# Designing a minibinder against a bacterial MmcQ/YjbR family protein

The target is a bacterial DNA-binding protein of the MmcQ/YjbR family, and the binder is a helical miniprotein of 84 residues.

Target sequence: MTGEARAPAPPASAAASTSEGGHAVDHDEVLDRLRAICLALPEATEKLTWGDVVTFRVRDKIFAMFEHDHHGRDENRTSVQLKAPPGGQETLAGADPQRFFRPPYVGHKGWVGIRLEGDVPWALVAGLVEESYQMTAPKRLTATLPNRNQ

Starting binder sequence: MLEKLLEKMKEYIRDVVKGFENEDEEKDLEENLRLLKKAKEQESVDDIAKRFFILAGVMGIDFDEYQKEYLKLSEEYEREKRKQ

Computed backbone of the complex, before any changes:
Amino acid sequence: MTGEARAPAPPASAAASTSEGGHAVDHDEVLDRLRAICLALPEATEKLTWGDVVTFRVRDKIFAMFEHDHHGRDENRTSVQLKAPPGGQETLAGADPQRFFRPPYVGHKGWVGIRLEGDVPWALVAGLVEESYQMTAPKRLTATLPNRNQ
Amino acid sequence: MLEKLLEKMKEYIRDVVKGFENEDEEKDLEENLRLLKKAKEQESVDDIAKRFFILAGVMGIDFDEYQKEYLKLSEEYEREKRKQ
Repeated sequence: MTGEARAPAPPASAAASTSEGGHAVDHDEVLDRLRAICLALPEATEKLTWGDVVTFRVRDKIFAMFEHDHHGRDENRTSVQLKAPPGGQETLAGADPQRFFRPPYVGHKGWVGIRLEGDVPWALVAGLVEESYQMTAPKRLTATLPNRNQ
Repeated sequence: MLEKLLEKMKEYIRDVVKGFENEDEEKDLEENLRLLKKAKEQESVDDIAKRFFILAGVMGIDFDEYQKEYLKLSEEYEREKRKQ
């Protein structure tokens, strides 16, 4: 008796099947672009969390997290979530709600979600990632950034 | 079993909260404990565990041991469920 596909209990299998070595899906390309942005920052590291959230951290604090969300609440399949300055979440989501949203779990802390589908504005994403990093990293690390603070 | 998962998550959260002196981070983790109590009544333990691991990472807490323990308990729970 067949016909019943053996559905794996958790959808974490979809995230696990997207290993860096087997680039068969679009979100692998998106994740690689995000990696290039995040891992260029001083002492940035990458750590898989919960089986399917790719987090980018400085001194173990998350400053960006990449998620393939299947909850169905906003049908957002691929996003990055970033720390934003006070008011930034509301401003971005109000100006472009198809691109920016209030993420679960951390939205109450002012984090902003960015949908990474369609024509992703990578220059804007990179700038927002850098802002999140600067708000997260110890001040001695942000003082060594090659930005044009002076 | 589901109750074992809940008790383990409560223990992990309490250990993390006791290590903090930051009032805002403590409030976030206390909210996670409150949600765990409600989830025992509403069957949403995995969603709350995800929230915990995300918030711990936001706070810079090393949670690899917690995640491994949780995944082990979760696999045991799913295995026992399938026996019936």

The target's site combines strands and loops. The strands present hydrophobic I62, M65 and W111 alongside charged K47, R57 and E67, while the loops supply W50, Y105, H108 and K109. The starting binder meets this surface mainly through helix 3, with further contacts from helices 2 and 4.

All structures and changes in binding described here are computed predictions, with no measurement to confirm them. Each candidate makes one mutation in the baseline, meaning the best binder so far, and is compared with it.

## 1. I to G at position 61

Binder I61 sits in the loop after helix 3 and only grazes target D60. Replacing it with glycine is predicted to improve binding, and G61 enters the baseline.

The G61 backbone forms a hydrogen bond to target R57. Elsewhere, binder D28 gains contact with target H108, and binder V58 with target I62. Glycine allows backbone angles that isoleucine disfavors, which probably lets the loop settle against the target.

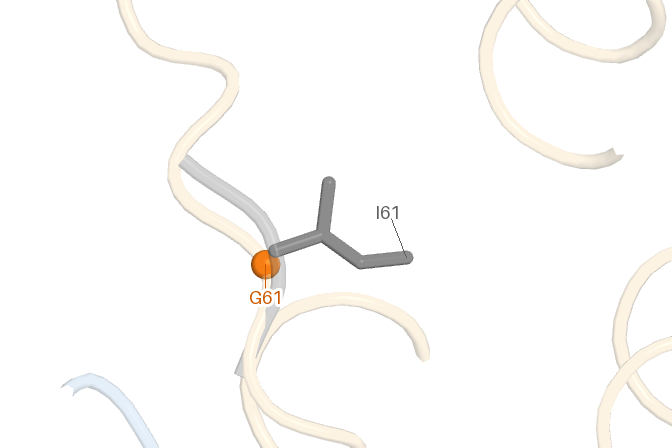
I to G at position 61, with the old side chain in gray and the new residue in orange; target residues, blue in these close-ups, are too distant to appear here. Dashes in these pictures mark polar contacts in a single prediction; the text goes by what most predictions agree on, which may be fewer bonds.

## 2. M to V at position 59

Binder M59, at the end of helix 3, lightly brushes target K61 and K109. With valine, the modelled interaction gets weaker, so M59 stays.

V59 keeps only the faint contact with target K61, and binder D47 no longer rests against target Y105. Valine is branched close to the backbone and suits helices less well than methionine, so it may shift how helix 3 sits.

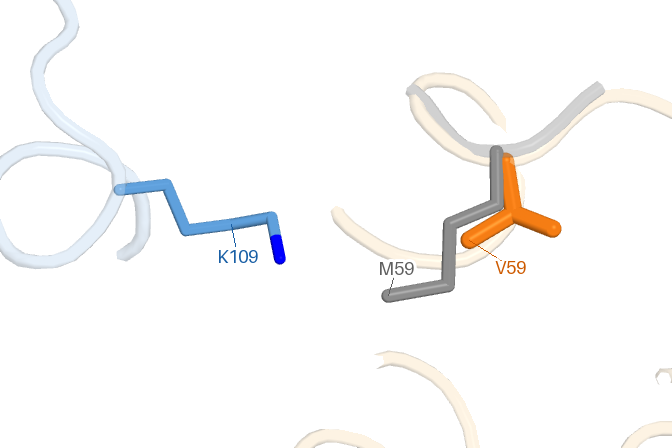
M to V at position 59, shown with target K109.

## 3. R to G at position 51

Binder R51 in helix 3 lies against target Y105. The mutation to glycine is predicted to impair binding and is not kept.

G51 hardly reaches the tyrosine. Lost side-chain contact and a more flexible helix are plausible costs in this baseline, though they need not make arginine essential.

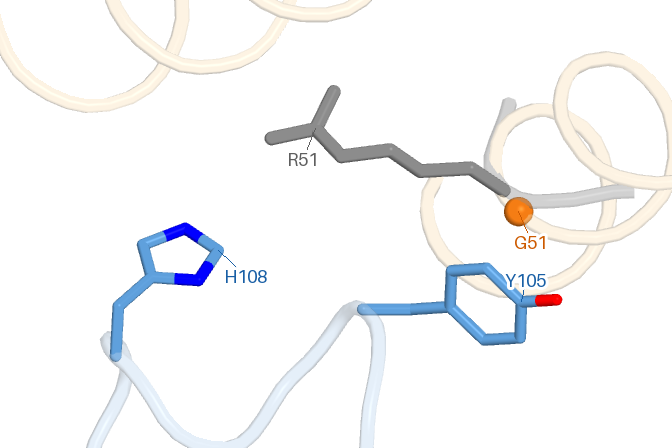
R to G at position 51, shown with target Y105 and H108.

## 4. A to K at position 49

The methyl group of binder A49, in helix 3, sits against target W50. With lysine in its place, the modelled interface deteriorates sharply, and the baseline keeps alanine.

This candidate cannot be placed reliably on the target, so its contacts are unknown. A long, charged side chain probably fits poorly where alanine allows a close approach to the tryptophan ring.

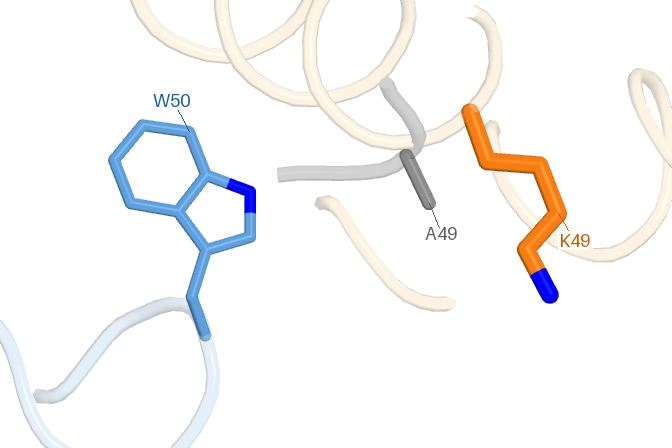
A to K at position 49, shown with target W50.

## 5. K to L at position 50

Binder K50 in helix 3 touches target W50 and Y105 and forms a salt bridge with target E67. Leucine is predicted to impair binding severely and is discarded.

No dependable bound arrangement emerges. Lysine offers both a hydrocarbon stem for the aromatic rings and a positive tip for the glutamate. Leucine is shorter and uncharged, so it likely cannot serve both roles.

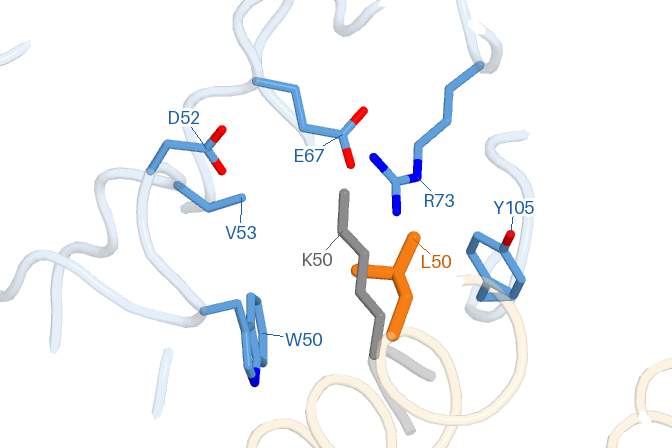
K to L at position 50, among target residues including W50, E67 and Y105.

## 6. V to W at position 58

Binder V58 in helix 3 nestles against target I62 and W111. Tryptophan makes the modelled interaction much weaker, so valine remains.

The binder's placement becomes too uncertain to assign contacts. The likely problem is size, since a bulky indole ring in this space could hold the helix away from the target's strands.

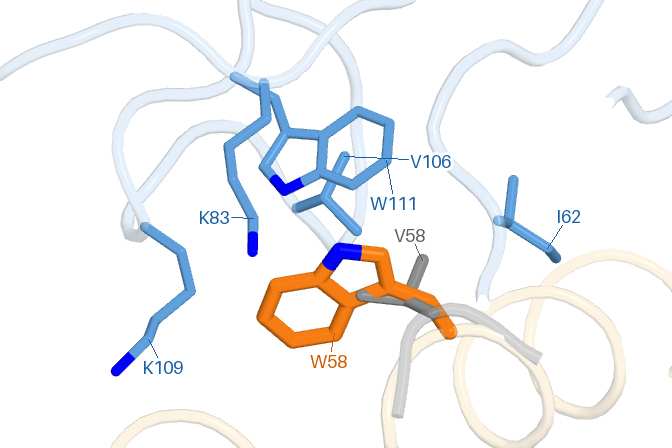
V to W at position 58, shown with target I62, K83, V106, K109 and W111.

## 7. G to A at position 57

Binder G57 in helix 3 shares a backbone-to-backbone hydrogen bond with target I62. On changing it to alanine, the modelled interface deteriorates greatly, and G57 is retained.

A57 loses that bond and only skims target I62. Binder V58 gains contact with target M65, but binder D47 loses its hydrogen bond and packing with target Y105, and binder D62 loses a salt bridge to target K47. The backbones seem to approach so closely here that even a methyl group displaces the binder.

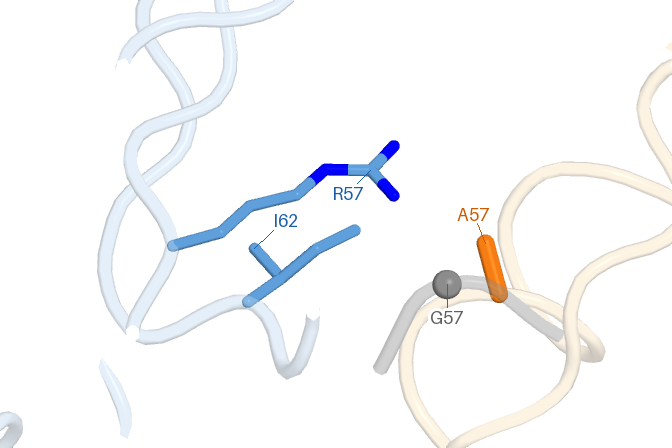
G to A at position 57, shown with target R57 and I62.

## 8. S to E at position 44

Binder S44, early in helix 3, has no lasting contact with the target. With glutamate, the modelled interaction gets stronger, and E44 joins G61 in the baseline.

E44 makes no consistent contact either, so contacts do not explain the gain. A negative charge near a helix's N-terminus often stabilizes it, which is one possible cause.

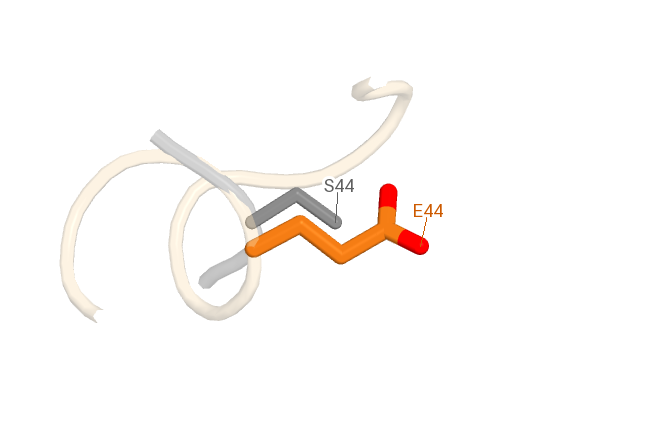
S to E at position 44, with no target residue near enough to show.

## 9. R to G at position 51

Glycine again replaces binder R51, which still leans on target Y105, now in the baseline carrying E44. Predicted binding is essentially unchanged, and R51 stays.

G51 again has little contact with the tyrosine, but this time binder I54 meets target Y105, and binder L55 reaches target H108 and K109. These contacts may offset the loss, suggesting that the value of arginine depends on the rest of the binder.

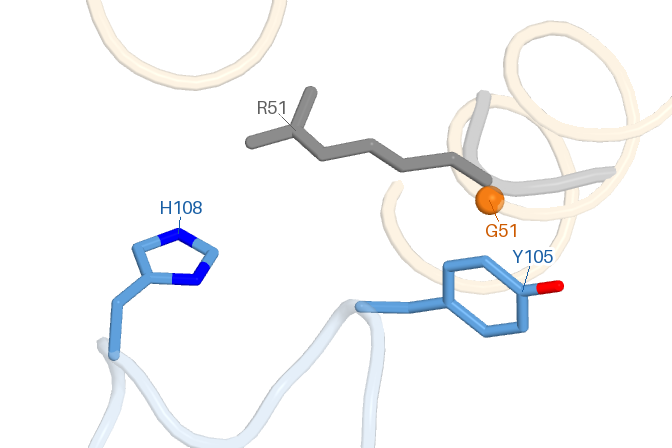
R to G at position 51, beside target Y105 and H108.

## 10. R to Y at position 51

Here tyrosine replaces the same binder arginine next to target Y105. The mutation is predicted to impair binding greatly and is dropped.

Y51 maintains contact with target Y105, but binder D47 and K50 both lose their packing against it, and the D47 hydrogen bond disappears. A rigid ring may crowd out these neighbors, which would explain why it costs more than having no side chain.

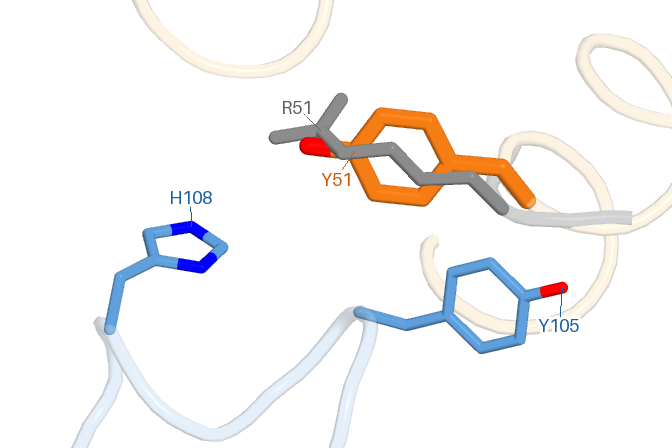
R to Y at position 51, shown with target Y105 and H108.

## 11. R to K at position 14

Binder R14 in helix 1 does not steadily engage the target. Lysine leaves the modelled interaction about as strong as before and is not adopted.

K14 also lacks a stable partner on the target. Exchanging positive residues outside the interface presumably disturbs little.

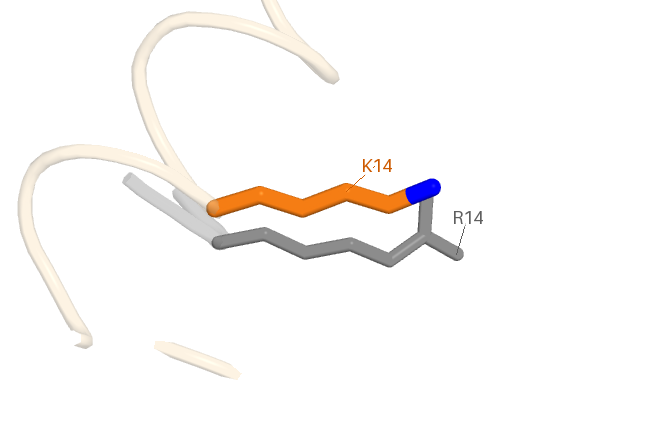
R to K at position 14, with no target residue close enough to draw.

## 12. E to D at position 25

Binder E25 in helix 2 has no persistent target contact. Shortening it to aspartate makes no clear difference to predicted binding, so E25 stays.

D25 does form a salt bridge with target K109. That lysine already pairs with binder D28, and salt bridges must compete with water, so another partner may add little.

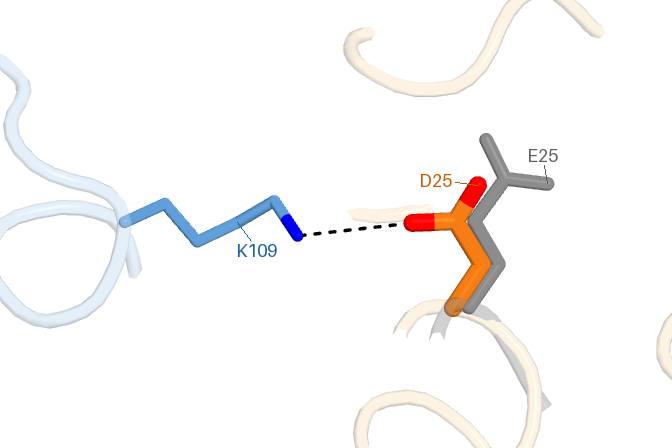
E to D at position 25, shown with target K109.

## 13. V to I at position 58

Isoleucine adds one carbon to binder V58, which contacts target I62 and W111. The modelled interface is of similar quality, and the baseline keeps valine.

I58 preserves both contacts and extends to target V106 and K109. Taken with the tryptophan result, this suggests room for a little extra bulk, though filling it brings no predicted benefit.

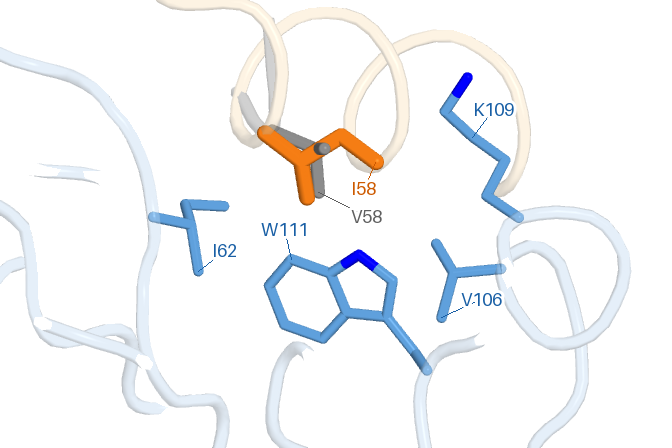
V to I at position 58, shown with target I62, V106, K109 and W111.

## 14. E to R at position 75

Binder E75 in helix 4 makes no regular contact with the target. Reversing its charge with arginine leaves predicted binding about level, and the mutation is not carried forward.

R75 finds no lasting partner, which probably explains why its charge matters little.

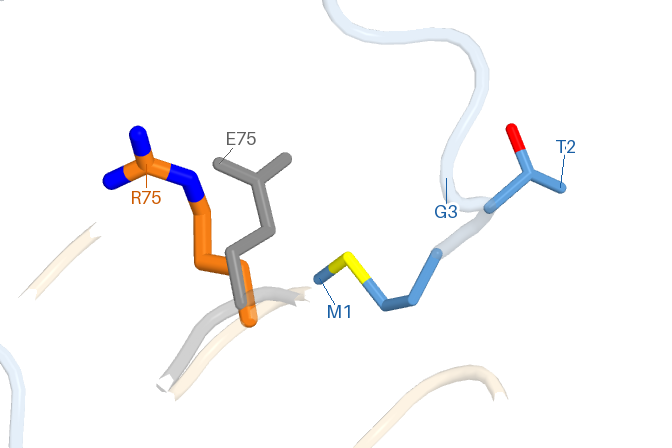
E to R at position 75, shown with target M1, T2 and G3.

## 15. G to Y at position 60

Binder G60, in the loop after helix 3, makes glancing contact with target D60 and K61. With tyrosine, the modelled interaction gets far weaker, so G60 remains.

Y60 merely brushes target K61, while binder M59 gains contact with target K109. These changes do not account for so large a loss. The turn may need a backbone shape that favors glycine.

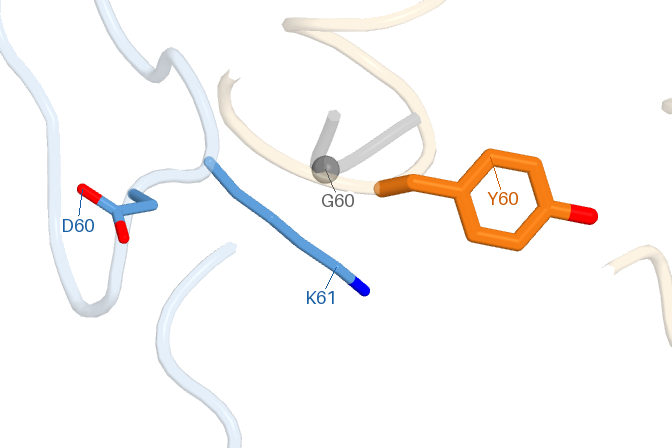
G to Y at position 60, shown with target D60 and K61.

## 16. E to Q at position 78

Binder E78 lies in helix 4 without a steady target partner. Glutamine has no appreciable effect on predicted binding, and the baseline is unchanged.

Q78 likewise makes no sustained contact, so the negative charge here appears dispensable.

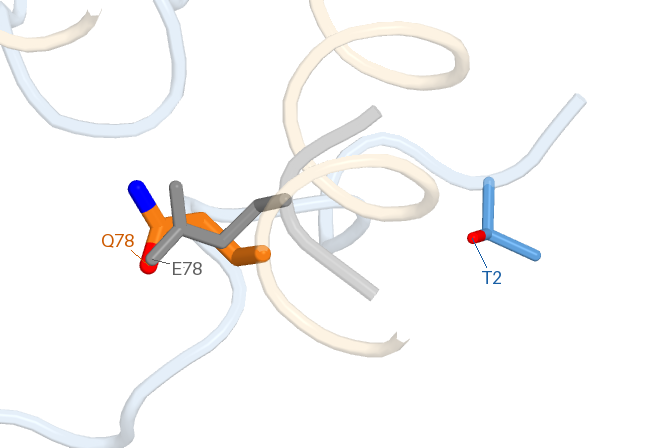
E to Q at position 78, shown with target T2.

## 17. K to A at position 8

Binder K8 in helix 1 has no consistent contact with the target. After trimming it to alanine, the modelled interaction is much the same, and K8 is kept.

A8 does not engage the target either, and alanine probably preserves the helix.

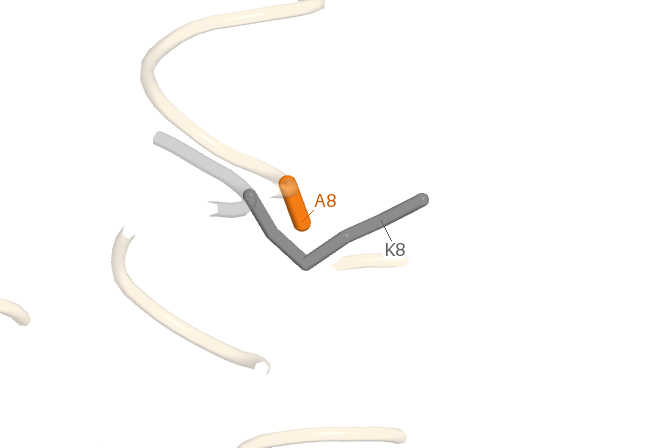
K to A at position 8, with no target residue near enough to appear.

## The resulting design

The best design is candidate 8, which carries I to G at position 61 and S to E at position 44. Together these mutations are predicted to improve binding greatly over the start, and the interface is modelled with confidence.

Final binder sequence: MLEKLLEKMKEYIRDVVKGFENEDEEKDLEENLRLLKKAKEQEEVDDIAKRFFILAGVMGGDFDEYQKEYLKLSEEYEREKRKQ

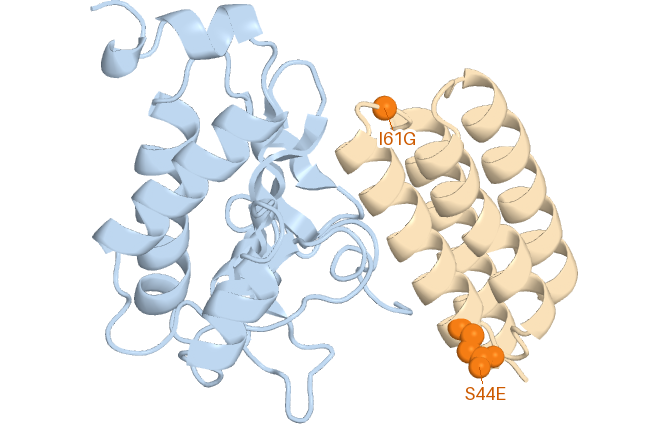
The whole final complex, with the target in pale blue, the binder in pale orange and the side chains that differ from the start as orange spheres.

## What this target wants from a binder

The predictions favor a binder that surrounds two aromatic loop residues. Target W50 is enclosed by binder A49, K50, F53, Q67, Y70 and L71, with Q67 also hydrogen bonding to its backbone. Target Y105 is held by binder D47, K50 and R51. The preferred residues are a small one at binder position 49 and lysine at 50, where it also reaches target E67. Arginine is the safest residue tried at 51, although glycine is tolerated alongside E44.

Against the target's strands, the models favor glycine at binder position 57 and valine or isoleucine at 58, with hydrophobic I54 covering target M65. Glycines at binder positions 60 and 61 suit the following loop. Acidic residues complete the interface, as binder D28 pairs with target K109, and binder D62 and D64 with target K47. Glutamate at binder position 44 is also favored, apparently indirectly.

The predictions argue most strongly against lysine at binder position 49, leucine at 50, alanine at 57, and large aromatic rings at 51, 58 or 60. Valine at 59 carries a smaller predicted cost. Extra contacts alone, as with binder D25 or I58, do not guarantee stronger predicted binding.